Biochemist: The target is an ArnR1-like winged helix-turn-helix domain-containing protein from Flavihumibacter: MDNHYSTLQTIYSIVKEDNDPTSYPCKPAQIIVRQFLPWDTILSHIMQLHEEGLVRLQQLERATLVHITQEGLLRANSQTTQAVTSSIK

The starting design is a 63-residue minibinder: MSSEKKEIEEIADILKNKVKSEIEKAIEGKASKEEIYRVLRSIISVIISVIKQLIAELLEEEQ

Structure prediction before any mutation:
Amino acid sequence: MDNHYSTLQTIYSIVKEDNDPTSYPCKPAQIIVRQFLPWDTILSHIMQLHEEGLVRLQQLERATLVHITQEGLLRANSQTTQAVTSSIK
Amino acid sequence: MSSEKKEIEEIADILKNKVKSEIEKAIEGKASKEEIYRVLRSIISVIISVIKQLIAELLEEEQ
């Protein structure tokens, strides 16, 4: 089952090196290529993250940009440890 | 080189490496015929999605 927190981790990896991560506008192509998942799946994840207050959407005429929130940064940082421990075999 | 061109080159490089990795996994993993078809369709779908989004993003920046 796809996990929307995996998409949050990807967004975090894109923005964490920027001077102001919450102002960095993540583009869909940046997320798709790193997750290697269909856009429909990633968009579903992004909407769930938005409902939880972990990302903010910037709707443009031809594109949607994704901004991680401060809460998203905190959540993504704490969840990196869980992703490692959930590895099997 | 503009920041936009560097970003596109980075995305293209990541995409290339991901596609190679998925192909190598399928070959080395002795995937069933069904799994190979699924991997092929998935690779094609992702490539198309990336290209569509890159074009859309470039069109936004021009306007």

Where do they meet?

Structural biologist: Two binder helices cover a largely hydrophobic target patch formed by Ala29, Ile32 and Val33 on a helix and Phe36 and Leu37 in the following loop. The target's Lys27, Arg34 and Arg62 add positive charges. All structures and outcomes here are computed, and none is a laboratory measurement.

Biochemist: What does K18F do in the binder's first helix?

Structural biologist: It is predicted to weaken binding greatly. Lys18 hydrogen-bonds to the backbone of target Arg34 and rests against target Phe36. A phenylalanine side chain cannot donate that bond, a plausible cause, though the mutant cannot be placed reliably on the target.

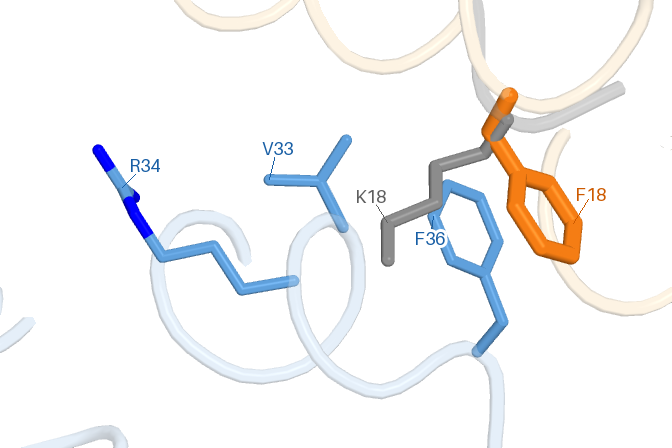
K18F near target Val33, Arg34 and Phe36, with the old side chain gray, the new one orange and target residues blue. Dashes in these pictures mark polar contacts in a single prediction; the text goes by what most predictions agree on, which may be fewer bonds.

Biochemist: And I43L with S49E, in the second helix?

Structural biologist: The pair is computed to be neutral, so the starting design stays. Leu43 keeps isoleucine's contact with target Phe36, position 49 trades target Ile32 for Trp39, and binder Val46 loses target Leu37.

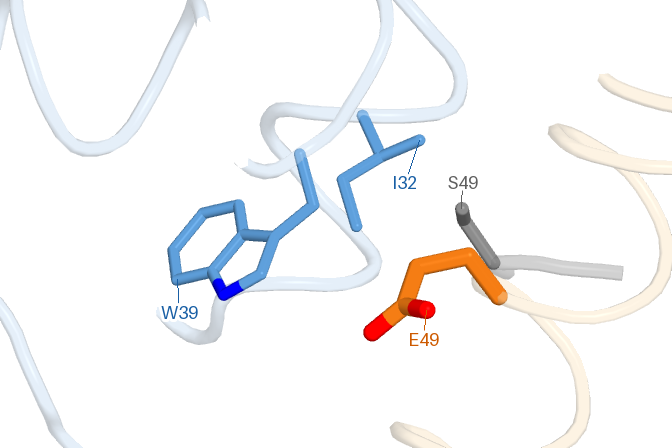
S49E with target Ile32 and Trp39.

Biochemist: What about S42H, on the same helix?

Structural biologist: It is predicted to stabilize the complex, giving the best design so far. Ser42 has no lasting contact, whereas histidine lies against target Phe36 and Pro38 and hydrogen-bonds to the Phe36 backbone. The larger side chain apparently reaches a loop that serine cannot.

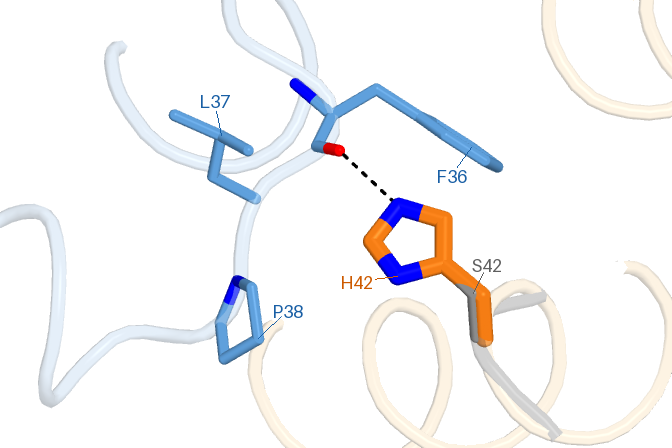
S42H with target Phe36, Leu37 and Pro38.

Biochemist: Suppose I14Y, E22K and S49F are added.

Structural biologist: That mutant is computed to be unfavorable and is dropped. Tyr14 touches target Arg34 as well as Val33, Lys22 keeps target Phe36, and Phe49 spreads from target Ile32 to Pro28 and Trp39. Nearby packing shifts, with binder Val50 leaving target Ile32 and Val33 for Ala29. Added bulk may disturb the fit, but no single substitution can be blamed.

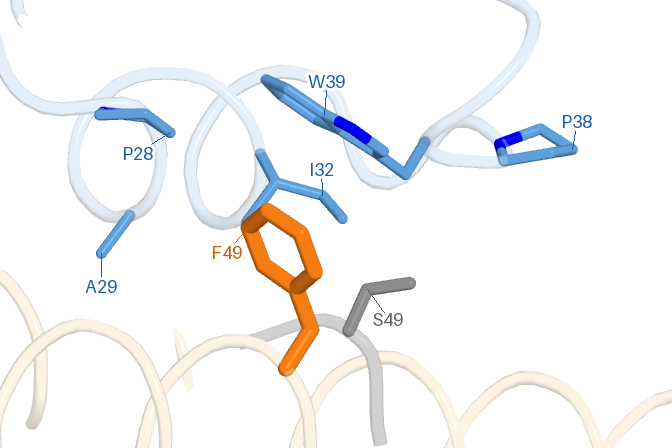
S49F with target Pro28, Ala29, Ile32, Pro38 and Trp39.

Biochemist: How does E10D fare in the first helix?

Structural biologist: Predicted binding is essentially unchanged, and Glu10 stays. The shorter aspartate loses the salt bridge to target Arg34, which suggests that this bridge contributes little.

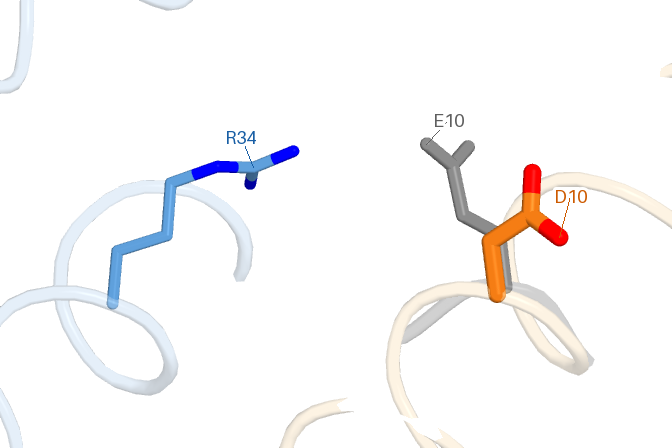
E10D with target Arg34.

Biochemist: And I14Y by itself?

Structural biologist: It is predicted to destabilize the complex. Tyrosine keeps isoleucine's contact with target Val33 and adds Arg34, but that arginine loses its salt bridge to binder Glu10 and its backbone hydrogen bond from binder Lys18. Since the bridge seems dispensable, the hydrogen bond is the likelier cost.

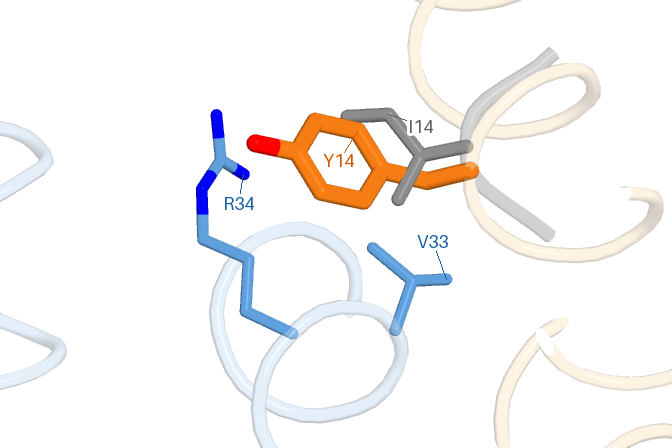
I14Y with target Val33 and Arg34.

Biochemist: What does L59E do, near the end of the second helix?

Structural biologist: This substitution is predicted to strengthen binding and is carried forward with His42. Leucine merely leans on target Arg62. Glutamate keeps that contact and adds a salt bridge, so complementary charge probably explains the gain.

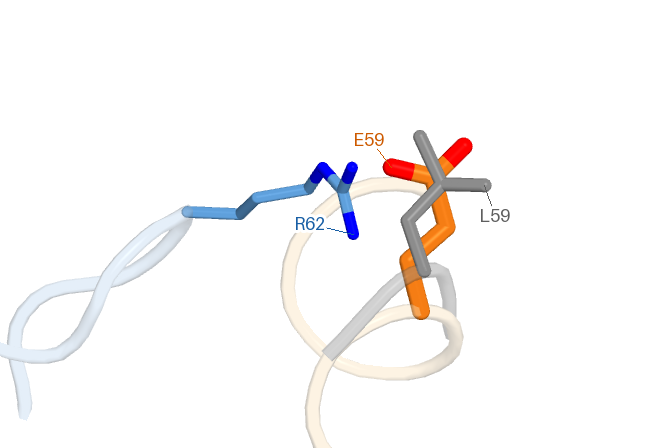
L59E with target Arg62.

Biochemist: What happens with K18V?

Structural biologist: It is computed to be strongly unfavorable. Valine still touches target Phe36 but gives up both the packing and the backbone hydrogen bond at target Arg34. Together with K18F, this suggests that hydrophobic contact cannot replace lysine's reach and amino group.

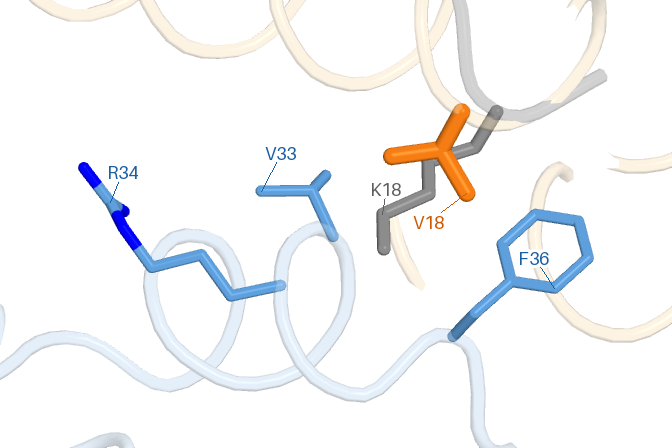
K18V with target Val33, Arg34 and Phe36.

Biochemist: And E60L, near the binder's C-terminus?

Structural biologist: It is predicted to weaken binding. Binder Glu60 lies along the target loop from Leu60 to Arg62, hydrogen-bonding to the backbone of Glu61 and Arg62. The new leucine touches target Leu60 and Ala63 without those bonds. Their loss seems to outweigh any relief of repulsion from target Glu61.

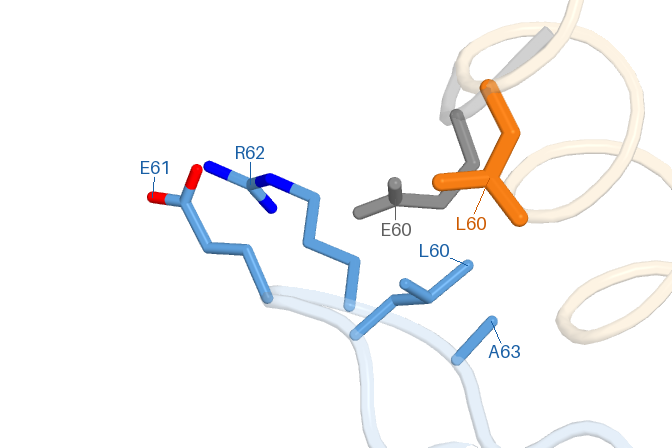
E60L with target Leu60, Glu61, Arg62 and Ala63.

Biochemist: How about S45K with E57Q, both in the second helix?

Structural biologist: Together they are computed to be favorable, and both join the best design so far. Lys45 settles against target Pro38, which serine only grazes. Binder His42 and Ser49 also gain contact with that proline, and Ser49 with target Trp39. Gln57 keeps target Lys27 but loses Pro28 and the hydrogen bond to the Ala29 backbone, and binder Glu59 loses its salt bridge. Better packing around the proline may compensate, though neither substitution is isolated.

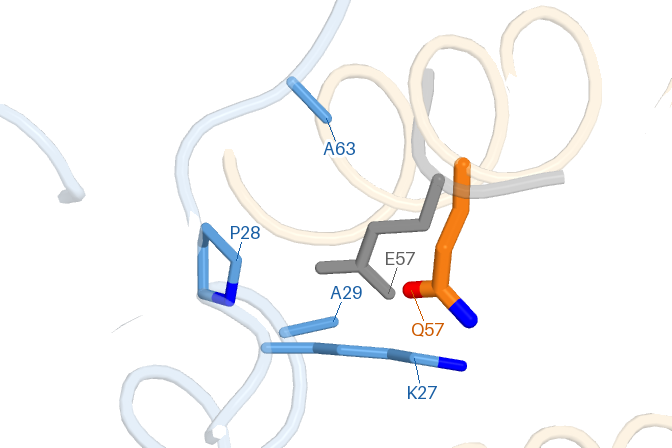
E57Q with target Lys27, Pro28, Ala29 and Ala63.

Biochemist: What does E4Q do, early in the first helix?

Structural biologist: The complex is predicted to be about as stable, so Glu4 remains. Neither side chain engages the target consistently. Binder Glu59 regains its bridge to target Arg62 without evident benefit, a reason not to overrate that bridge.

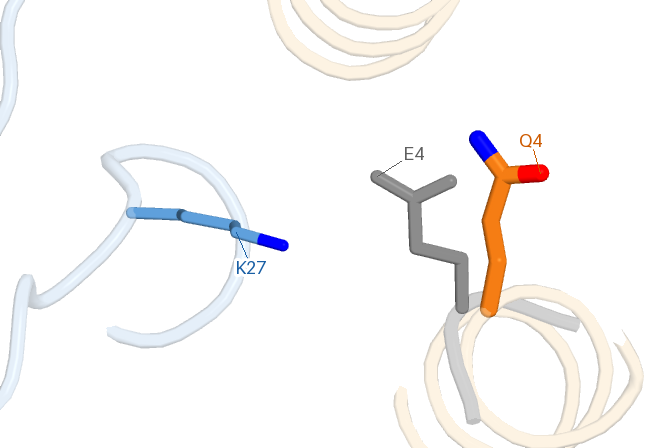
E4Q with target Lys27.

Biochemist: And E7D, S49E and E60N together?

Structural biologist: They are predicted to destabilize the complex severely. Asp7 keeps the salt bridge to target Lys27 but no longer nestles against it. Glu49 retains serine's contact with target Pro38 and hydrogen bond to the Trp39 backbone, but loses packing with Ile32 and Trp39. Asn60 only brushes the target loop and loses the bond to its Arg62 backbone. That echoes E60L, although any of these substitutions could contribute.

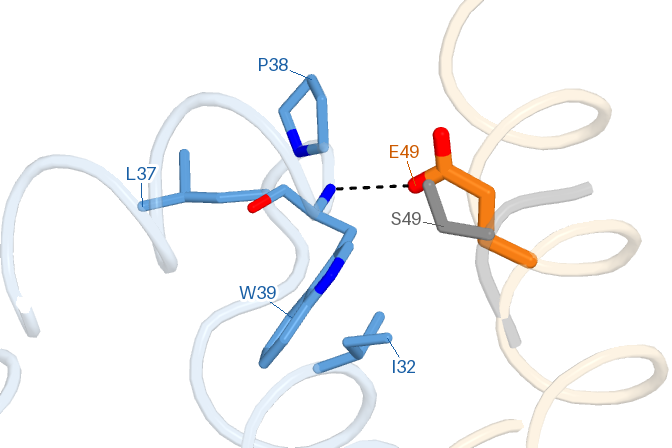
S49E with target Ile32, Leu37, Pro38 and Trp39.

Biochemist: What about V46Y, S49I and E59V?

Structural biologist: This mutant is computed to be highly unfavorable. Tyr46 keeps target Phe36, leaves Leu37 and hydrogen-bonds to the Val33 backbone. Ile49 lacks serine's bond to target Trp39 and its contact with Pro38, while Val59 gains contact with target Arg62. In the first helix, binder Glu7, Leu15 and Val19 lose packing with target Lys27, Val33 and Phe36, respectively. Perhaps extra bulk on one helix lifts the other away.

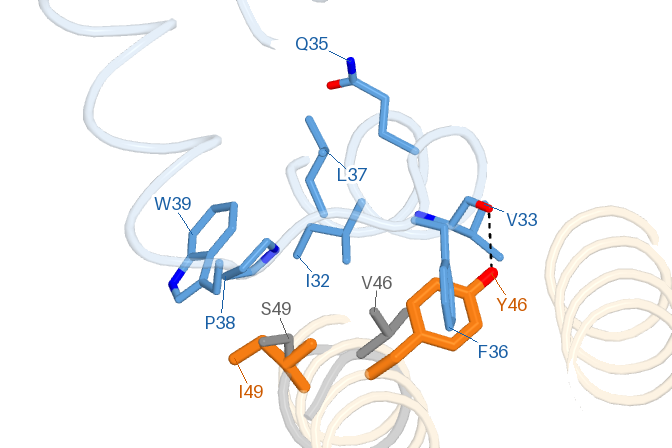
V46Y and S49I with target Ile32, Val33, Phe36, Leu37, Pro38 and Trp39.

Biochemist: How do E7L and Q53L fare, one on each helix?

Structural biologist: The pair is predicted to weaken binding. Leu53 meets the same target residues as glutamine: Pro28, Ala29, Ile32 and Trp39. Leu7 touches target Lys27 and Gln30 but cannot form glutamate's salt bridge to the lysine, and binder Ser49 slips off target Pro38. The missing charge pair is a reasonable suspect, though Q53L could also matter.

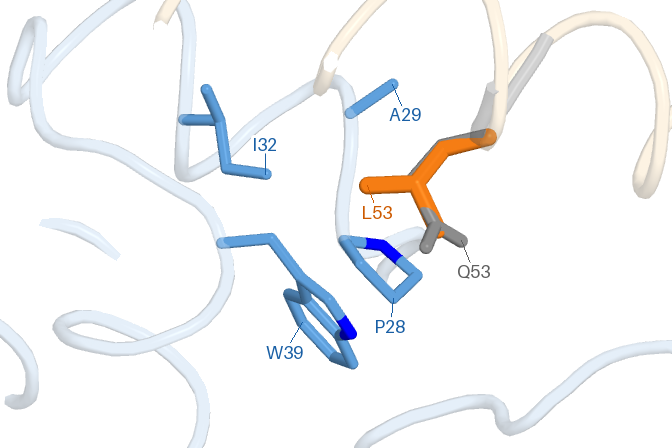
Q53L with target Pro28, Ala29, Ile32 and Trp39.

Biochemist: And I11V, E22H and I51A?

Structural biologist: These are predicted to stabilize the complex, and all are kept. Val11 covers target Ala29, Gln30 and Val33 as isoleucine does, His22 stays on target Phe36, and position 51 has no persistent target contact either way. Those contacts do not explain the gain. A subtle repositioning might, since binder Glu7 gains a hydrogen bond to target Tyr24 and binder Glu59 recovers its salt bridge.

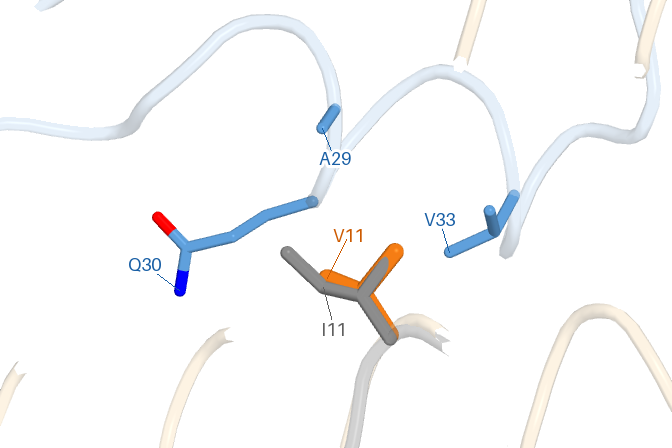
I11V with target Ala29, Gln30 and Val33.

Biochemist: What happens with I14E, K18E and Q57M?

Structural biologist: The combination is computed to be unfavorable. Glu14 still touches target Val33 and Arg34, and Met57 reaches target Leu65 as well as Lys27. Glu18 keeps target Phe36 but loses Arg34, including the backbone hydrogen bond. That fits the other Lys18 substitutions, though it is not isolated here: binder Glu7 also loses target Tyr24, and binder Val11 loses target Val33.

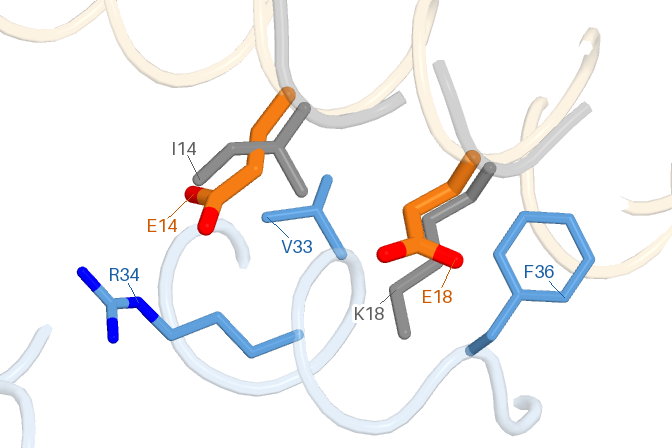
K18E and I14E with target Val33, Arg34 and Phe36.

Biochemist: And V50A, in the second helix?

Structural biologist: It is computed to make little difference and is not kept. Valine sits against target Ile32 and Val33, which alanine only skims, and binder Glu59 loses its bridge. The contacts do not explain why this is tolerated.

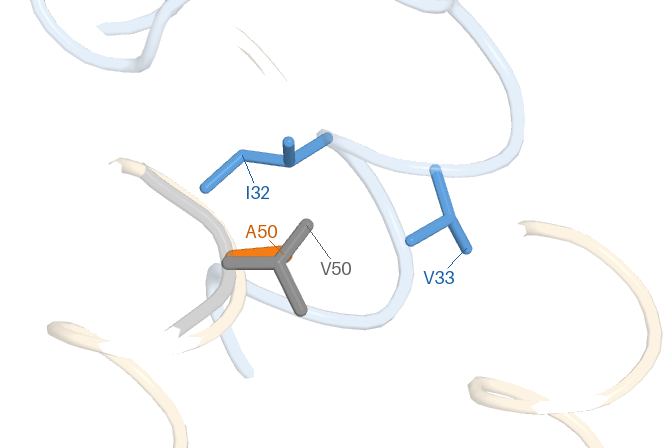
V50A with target Ile32 and Val33.

Biochemist: Which design is best overall?

Structural biologist: The one carrying I11V, E22H, S42H, S45K, I51A, E57Q and L59E. Its interface is confidently modelled, and it is computed to be far more favorable than the start: MSSEKKEIEEVADILKNKVKSHIEKAIEGKASKEEIYRVLRHIIKVIISVAKQLIAQLEEEEQ

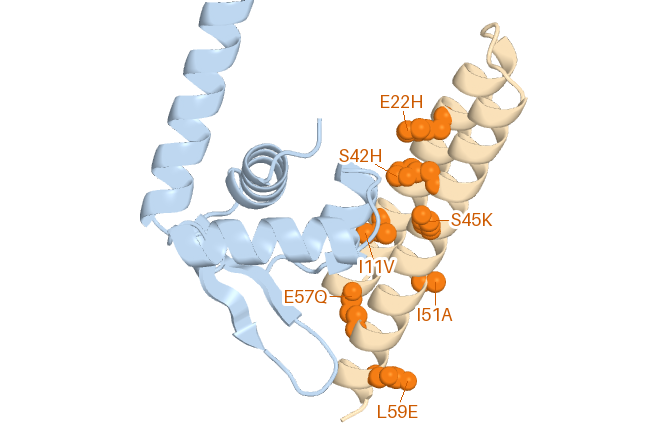
The final complex, with the target pale blue, the binder pale orange and side chains that differ from the start as orange spheres.

Biochemist: So what does this target want from a binder?

Structural biologist: The predictions favor a compact hydrophobic face bordered by polar side chains that reach the target's backbone. Aliphatic residues at binder positions 11, 14, 15, 19, 43, 46, 50 and 54 cover the target patch from Ala29 to Leu37. Binder Lys18, His42 and Glu60 bond to the backbone of target Arg34, Phe36 and Arg62, respectively, and single substitutions support each choice, Lys18 most strongly.

They also favor glutamate at binder position 59, although its bridge to target Arg62 comes and goes. Combined substitutions point more tentatively to glutamate at 7 beside target Lys27, and to lysine at 45 and a small serine at 49 beside target Pro38. The predictions argue against replacing binder Lys18, putting leucine at 60 or tyrosine at 14, and, less certainly, adding bulk at 46 and 49.